A surface made largely of loops, with greasy side chains among exposed backbone groups, poses a double problem: a binder must cover the hydrocarbon without stranding polar atoms that water would otherwise satisfy. Here that surface belongs to a bacterial HIT domain-containing protein, and the binder is an antibody Fv. All structures are predicted, and the binding outcomes are computed from them rather than measured.

Target sequence: MDCIFCKIAKKEILKEFIYKDQEMMVFPDINPIAPVHLLIMPKKHIVDFLDLEDNLLFGKLKTVIQKLIKNQKLEDRGYKIIVNGGGAQIINHLHFHLIGPLGKKVSIE

Starting Fv: VH: QVQLEQSGAEVKKPGSSVKVSCKASGPNFLDFIISWVRQAPGQGLEWMGRIVRASLFTNYAQKFQGRVTFTADKSTATSYMELRSLKSEDTAVYYCARSRTTLSANPLKVWGLGTTVTVSS VL: DIVMTQSPLSLPVIPGEPASISCRSSQSSKDLYLSLFRDWYLQKPGQSPQLLIYLNSNRFSGVPDRFSGSGSGTDFTLTISRVEAEDVGVYYCLQLFEKARLTFGGGTKLEIK

Predicted starting complex, target first:
Amino acid sequence: MDCIFCKIAKKEILKEFIYKDQEMMVFPDINPIAPVHLLIMPKKHIVDFLDLEDNLLFGKLKTVIQKLIKNQKLEDRGYKIIVNGGGAQIINHLHFHLIGPLGKKVSIE
Amino acid sequence: QVQLEQSGAEVKKPGSSVKVSCKASGPNFLDFIISWVRQAPGQGLEWMGRIVRASLFTNYAQKFQGRVTFTADKSTATSYMELRSLKSEDTAVYYCARSRTTLSANPLKVWGLGTTVTVSS
Amino acid sequence: DIVMTQSPLSLPVIPGEPASISCRSSQSSKDLYLSLFRDWYLQKPGQSPQLLIYLNSNRFSGVPDRFSGSGSGTDFTLTISRVEAEDVGVYYCLQLFEKARLTFGGGTKLEIK
Repeated sequence: MDCIFCKIAKKEILKEFIYKDQEMMVFPDINPIAPVHLLIMPKKHIVDFLDLEDNLLFGKLKTVIQKLIKNQKLEDRGYKIIVNGGGAQIINHLHFHLIGPLGKKVSIE
Repeated sequence: QVQLEQSGAEVKKPGSSVKVSCKASGPNFLDFIISWVRQAPGQGLEWMGRIVRASLFTNYAQKFQGRVTFTADKSTATSYMELRSLKSEDTAVYYCARSRTTLSANPLKVWGLGTTVTVSS
Repeated sequence: DIVMTQSPLSLPVIPGEPASISCRSSQSSKDLYLSLFRDWYLQKPGQSPQLLIYLNSNRFSGVPDRFSGSGSGTDFTLTISRVEAEDVGVYYCLQLFEKARLTFGGGTKLEIK
């Protein structure tokens, strides 16, 4: 697979990581839409969210995202966690977006 | 249909500032990203930066960092570009252009008609 | 400093013949996913720019299929298979770089011979 994210995982493309371990990597989106816009993904090539069959890996992804929310001080400032699938994604390597702060969207207006 | 309405032409003296408005009406306008692009007479397009409507997050081109400020009110469809310490080389047509925060591509799909700013003594 | 070099600067073409416009990024090819975030715009005389191609090769709604975009690495190209009179104007490439930075090429003026 000539996947750009796989090349980053193999260090064929250099990236500065916000977080990495043996299974996961996290780095900023090149086109951020908020002060924090991080891409969180497994190093293993998984094409779509529907192809994520490893429940332990998904649990680790959830835990890493929760740590990032705290590390980036987003707890009470509004954030979104988004995954694109089914062809809505530009890159066919499973990745989640963490975006914030967005402010609280309580309808007052 | 999304429409972009820009404020009218301005004539300014060197050292002053200009504030150009861009009204980007349409459904879910908070999903818009507003870019500002200028074009000096006889010259090419020059990206100045952008503002994300929902987050008010801004990014400025290095050339304009410190001289330009983009603002918007979350309650209205209007965004503003203020360029300070004007020089004659800032004479240009200033465009606003709109994209969306779809997390796919953010091309500049819709453009305003431009606002001519003339800086002369 | 990231520079977008667009060529040619002027492109006279006979109607019905093909045309090709190139852009080159000074950025090294080590950041290959930047090659996906390339647009082409046309500014017809007296008008605002309009989107032609986005994401390197996708035609925007209403753009004729005679326009195509391609390229990889630092180089990318807009091709017009058969130029028509309404295609006159100045063409600009646009490249996305880190931290949401956009850079236009210098422009190519397409003219009918």

Numbering runs sequentially along each chain. At the outset, both antibody chains gather around the target loop from Ile30 to Pro35, and the light chain also reaches target Ile4, Lys15 and Ile90. Each trial modifies the best design so far, called the reference.

The first trial changes light-chain Leu34 to Phe, in CDR-L1. By the model's reckoning, the variant binds about as well as the reference. The leucine only grazes target Ile30, whereas the ring rests against it, but this added contact brings no evident benefit. Leu34 stays.

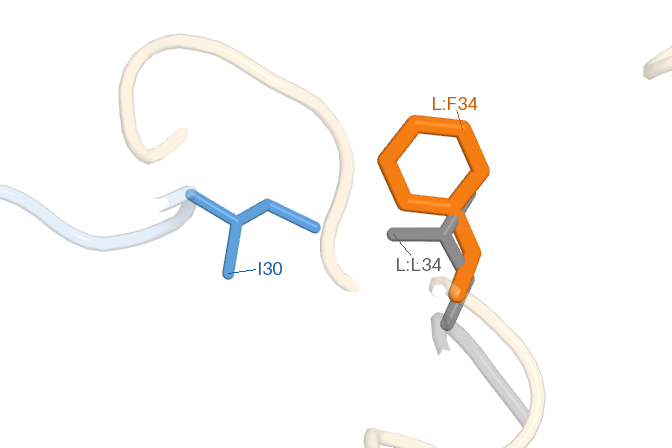
Light-chain Leu34 to Phe beside target Ile30, with the old side chain gray, the new one orange and the target blue. The close-ups each come from a single predicted structure, whose polar contacts are dashed; only those that persist from model to model count as bonds in the text.

Trial 2 combines heavy-chain Arg50 to Tyr and Asn59 to Asp with light-chain Tyr33 to Phe. Predicted binding falls sharply, and no reliable complex emerges. In the reference, Arg50 of CDR-H2 hydrogen-bonds to target Asn31 and the backbone of Pro32, Asn59 brushes Pro32, and Tyr33 lies against target Ile4, Lys15 and Ile30. Losing the arginine's hydrogen-bond donors is a plausible cause, though the substitutions cannot be separated.

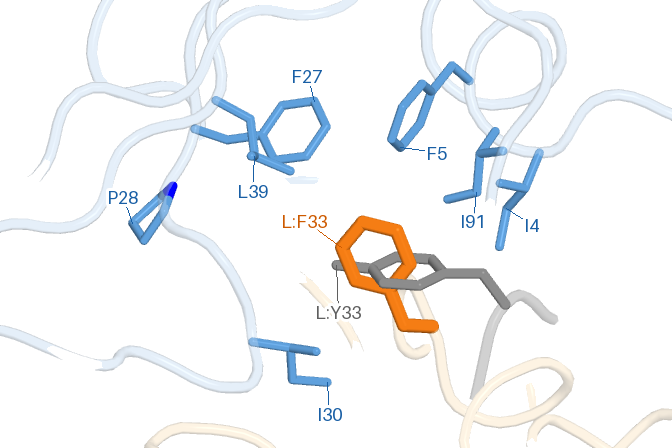
Light-chain Tyr33 to Phe among target residues including Ile4, Phe5 and Ile30.

Trial 3 changes light-chain Phe37 to Tyr, in CDR-L1. The computed effect on binding is favorable. The ring keeps its contact with target Ile30, and the slightly longer side chain also reaches Ile90, suggesting a benefit from bridging the two loops. The hydroxyl has no identified hydrogen-bond partner on the target. This variant becomes the reference.

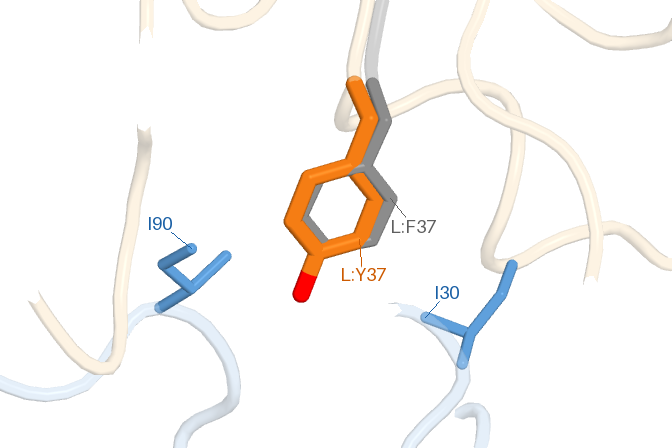
Light-chain Phe37 to Tyr with target Ile30 and Ile90.

Trial 4 makes heavy-chain Arg50 to Leu, Ala54 to Trp and Leu103 to Thr, plus light-chain Leu32 to Val. The model rates this a much weaker binder and cannot place it with confidence. Leucine cannot supply the hydrogen bonds of Arg50. Smaller side chains also replace Leu103, which meets target Ile33, Ile82, His97 and Ile99, and Leu32, which meets Ile13, while Trp54 adds bulk near target Leu102. Any of these could contribute.

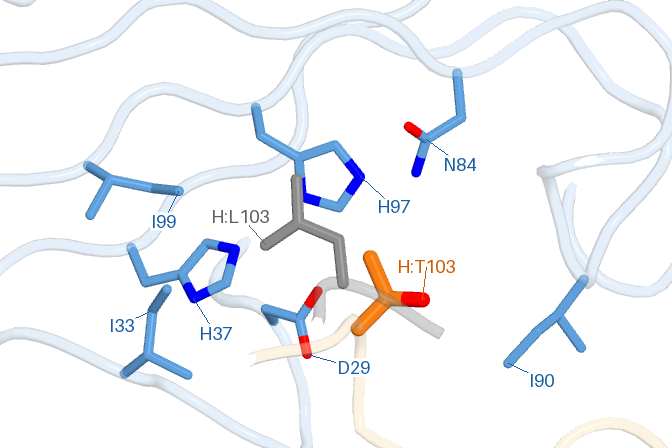
Heavy-chain Leu103 to Thr near target Ile33, His97 and Ile99, with the variant laid onto the reference pose.

In trial 5, heavy-chain Thr101 to Arg and Asn106 to Tyr accompany light-chain Leu96 to Glu. Predicted binding is greatly reduced, with no dependable pose. In the reference, Thr101 of CDR-H3 touches target Ile33, Asn106 hydrogen-bonds to Asn31, and Leu96 of CDR-L3 covers Ile30 and Asn31. Burying new charges against the isoleucines would probably be costly, as might crowding Asn31 with a ring.

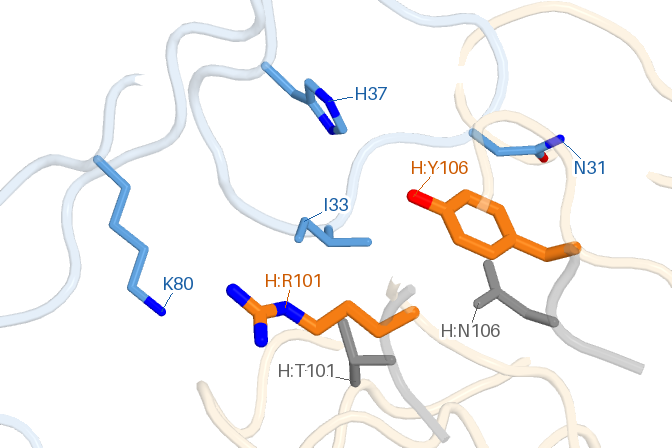
Heavy-chain Thr101 to Arg and Asn106 to Tyr near target Asn31 and Ile33.

Trial 6 joins heavy-chain Arg50 to Leu with light-chain Tyr33 to Phe and Phe97 to Tyr. The modelled effect is strongly unfavorable, and the binding mode is uncertain. Phe97 scarcely reaches target Ile30, but Tyr33 now hydrogen-bonds to target Lys15 in the reference, which phenylalanine cannot do. The replacement of Arg50, shared with trials 2 and 4, again makes its hydrogen bonds a suspect.

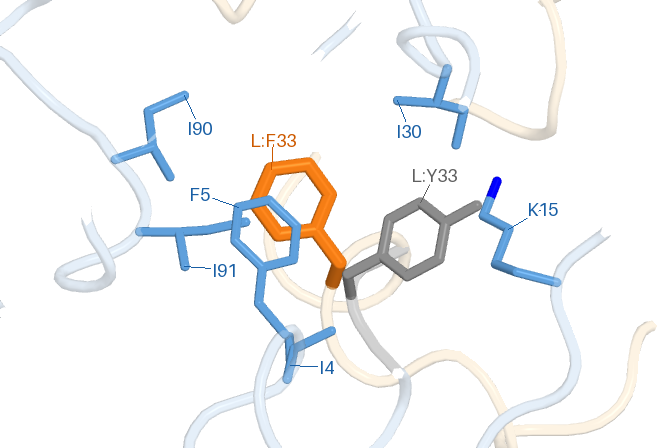
Light-chain Tyr33 to Phe near target Ile4, Lys15 and Ile30, with the variant laid onto the reference pose.

Trial 7 makes heavy-chain Ser55 to Thr with light-chain Leu32 to Ile and Tyr33 to Pro. The variant is expected to bind about as well as the reference. Thr55 retains a hydroxyl and the hydrogen bond to the backbone of target Ile33, but loses contact with Ala34. Ile32 and Pro33 both settle against target Ile4 and Ile13, while the tyrosine's contacts with Lys15 and Ile30 disappear, as does a bond from heavy-chain Lys74 to the backbone of target Leu102. The Tyr33 hydrogen bond thus appears dispensable. The reference stands.

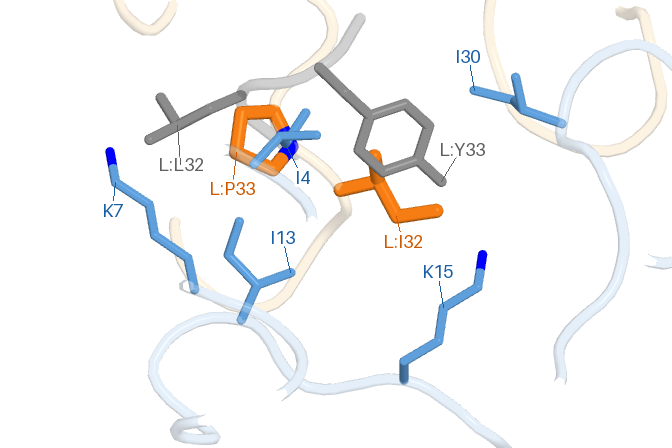
Light-chain Tyr33 to Pro and Leu32 to Ile with target Ile4, Ile13, Lys15 and Ile30.

Trial 8 introduces heavy-chain Phe57 to Trp and Leu103 to Val, with light-chain Leu96 to Trp and Lys99 to Phe. Computed binding drops steeply, leaving no credible pose. In the reference, Phe57 lies along target Pro32 to Pro35 and Leu96 against Ile30 and Asn31, so tryptophan may overfill either place. Valine shortens the reach of position 103. Lys99 bonds to target Ile30 through its backbone, so its replacement is harder to interpret.

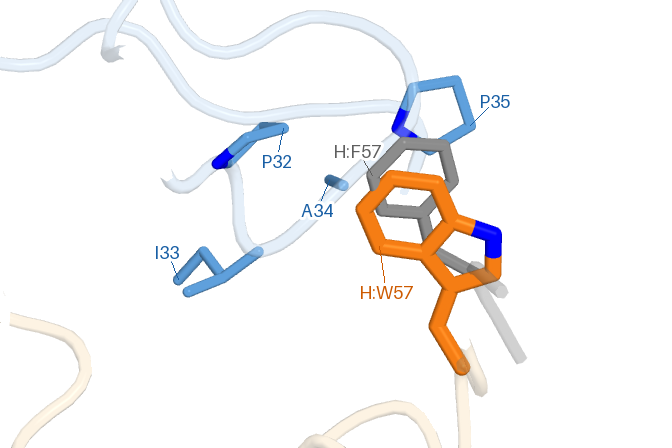
Heavy-chain Phe57 to Trp beside target Pro32, Ile33, Ala34 and Pro35.

Trial 9 brings heavy-chain Ala54 to Leu together with light-chain Tyr33 to Leu and Leu102 to Trp. The predicted effect is favorable. Leu54 extends to target Leu102, which alanine hardly reaches. Leu33 exchanges target Lys15 and Ile30 for Phe5 while keeping Ile4, an apt hydrophobic pairing with that helix. Trp102 only skims target Asn31, where its predecessor made no steady contact. Elsewhere in the light chain, Asp31 gains target Ile30 and Tyr37 gains Asn31, while Lys99 and Ala100 lose their backbone bonds to Ile30. Better nonpolar packing may outweigh those losses, and all three substitutions enter the reference.

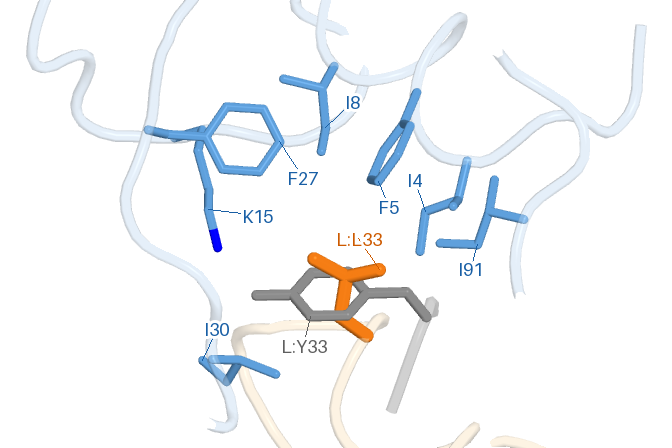
Light-chain Tyr33 to Leu among target residues including Ile4, Phe5, Lys15 and Ile30.

Trial 10 tests heavy-chain Ser104 to Ile with light-chain Leu33 to Phe and Leu96 to Tyr. In the model, this is a far weaker binder without a trustworthy pose. Ser104 sits against target Ile90, Leu33 against Ile4 and Phe5, and Leu96 against Ile30 and Asn31. Each replacement is larger, so crowding is possible. Both Phe33 and replacements of Leu96 recur in steep declines, but neither is tested alone.

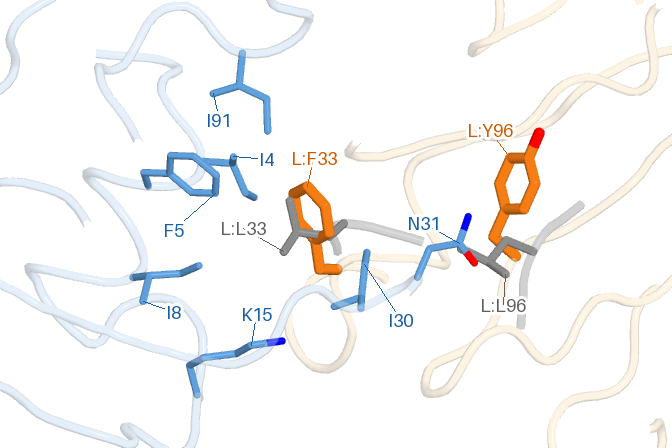
Light-chain Leu33 to Phe and Leu96 to Tyr near target Ile4, Phe5, Ile30 and Asn31.

Trial 11 combines heavy-chain Ser104 to Asp with light-chain Leu32 to Ile and Tyr37 to Phe. Predicted binding is reduced. Asp104 stays against target Ile90 and adds hydrogen bonds to its backbone and to His95. In the light chain, however, Ile32 loses target Ile4, Leu33 loses Phe5, and Phe37 loses Asn31 and Ile90. Given trial 3, the reversion at position 37 probably accounts for part of the decline.

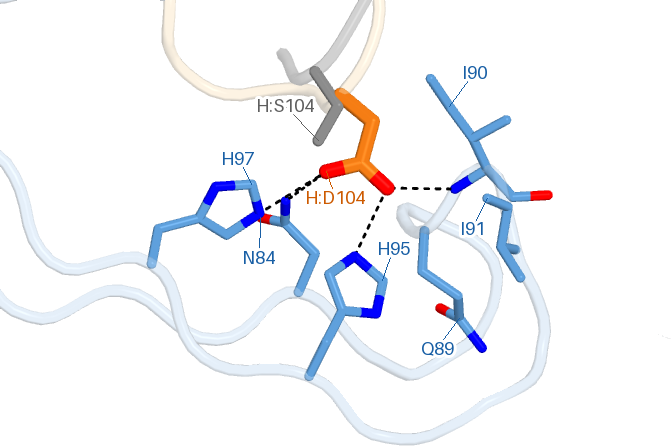
Heavy-chain Ser104 to Asp near target Gln89, Ile90 and His95.

Trial 12 changes heavy-chain Asn106 to Lys. The computed effect is essentially null. The hydrogen bond to target Asn31 gives way to contact with Ile33, while light-chain Leu33 takes over from Asp31 against target Ile30. The new packing may offset the lost bond. Asn106 is retained.

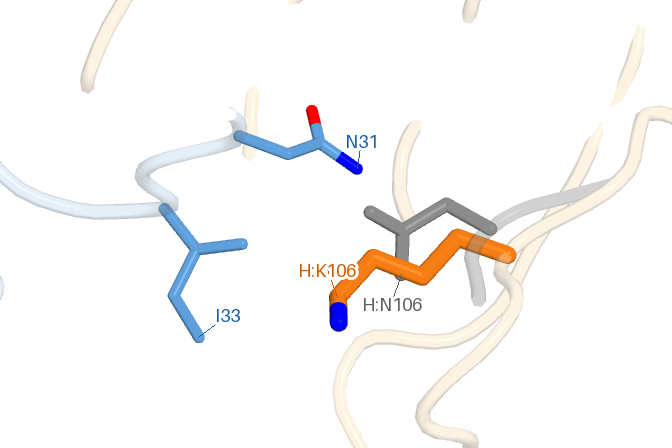
Heavy-chain Asn106 to Lys with target Asn31 and Ile33.

Trial 13 changes light-chain Tyr37 to Leu. The model makes this a much weaker binder than the reference. Where tyrosine spans target Ile30, Asn31 and Ile90, leucine barely reaches Ile30. Heavy-chain Leu54 gains target Lys105, and target Ile91 passes from light-chain Leu36 to Leu33, without making up the loss. Hydrophobicity alone seems insufficient here, and Tyr37 stays.

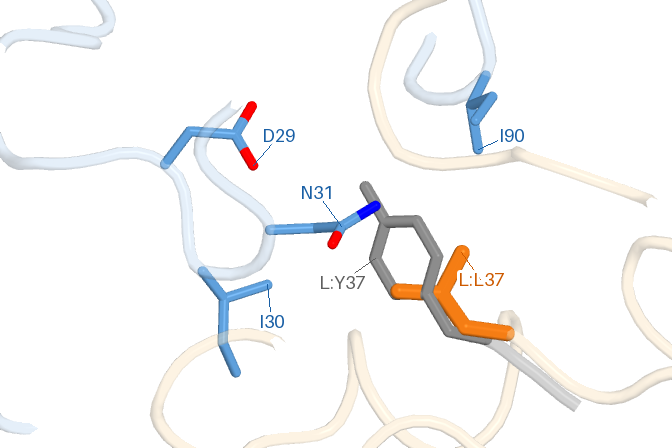
Light-chain Tyr37 to Leu with target Ile30, Asn31 and Ile90.

Trial 14 makes heavy-chain Thr101 to Ile, Leu103 to Ser and Ser104 to Lys, with light-chain Leu32 to Pro. Predicted binding is enhanced. Where serine touches only target Ile90, Lys104 runs along Ala88, Gln89 and Ile90 and hydrogen-bonds to the backbone of Gly87 and Gln89. A long hydrocarbon stem ending in an amine suits such a loop, although the gain belongs to the whole set. Ile101 keeps target Ile33, and position 103 now has no steady contact as either leucine or serine. Pro32 keeps target Ile13 but loses Ile4, and light-chain Leu33 gains Ile30. All four substitutions are kept.

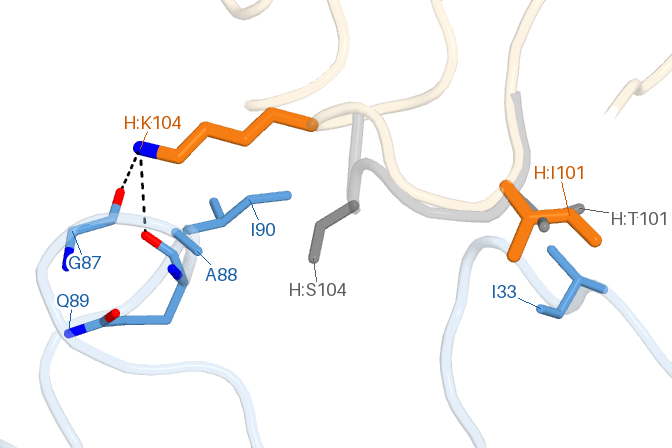
Heavy-chain Ser104 to Lys and Thr101 to Ile with target Ile33 and Gly87 to Ile90, the previous binder laid onto the new pose.

This design, combining trials 3, 9 and 14, is the best overall, with a confidently modelled interface and far stronger predicted binding than the start.

Final Fv: VH: QVQLEQSGAEVKKPGSSVKVSCKASGPNFLDFIISWVRQAPGQGLEWMGRIVRLSLFTNYAQKFQGRVTFTADKSTATSYMELRSLKSEDTAVYYCARSRITSKANPLKVWGLGTTVTVSS VL: DIVMTQSPLSLPVIPGEPASISCRSSQSSKDPLLSLYRDWYLQKPGQSPQLLIYLNSNRFSGVPDRFSGSGSGTDFTLTISRVEAEDVGVYYCLQLFEKARWTFGGGTKLEIK

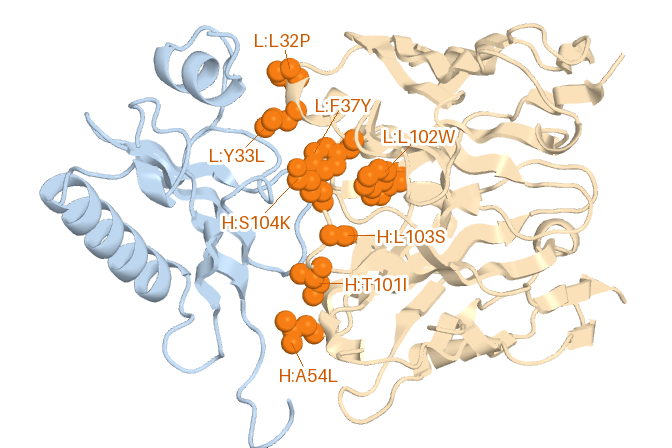
The final complex, with the target pale blue, the binder pale orange and side chains that differ from the start as orange spheres.

The predictions favor a binder that encloses the target loop from Ile30 to Pro35 and extends to its neighbors. The clearest preference is for tyrosine at light-chain 37, bridging target Ile30 and Ile90; phenylalanine does less well and leucine far less. Combined substitutions support keeping heavy-chain Arg50 as a hydrogen-bond donor to target Asn31 and Pro32, with heavy-chain Phe57 and light-chain Leu96 fitted against the same loop. They also favor aliphatic side chains at light-chain 33 and heavy-chain 54 and 101, facing target Ile4 and Phe5, Leu102, and Ile33 respectively, and lysine at heavy-chain 104 for the target backbone around Gln89. Best avoided, though implicated only in combination, are replacing Arg50, putting charge or bulk at light-chain 96, and placing phenylalanine at light-chain 33.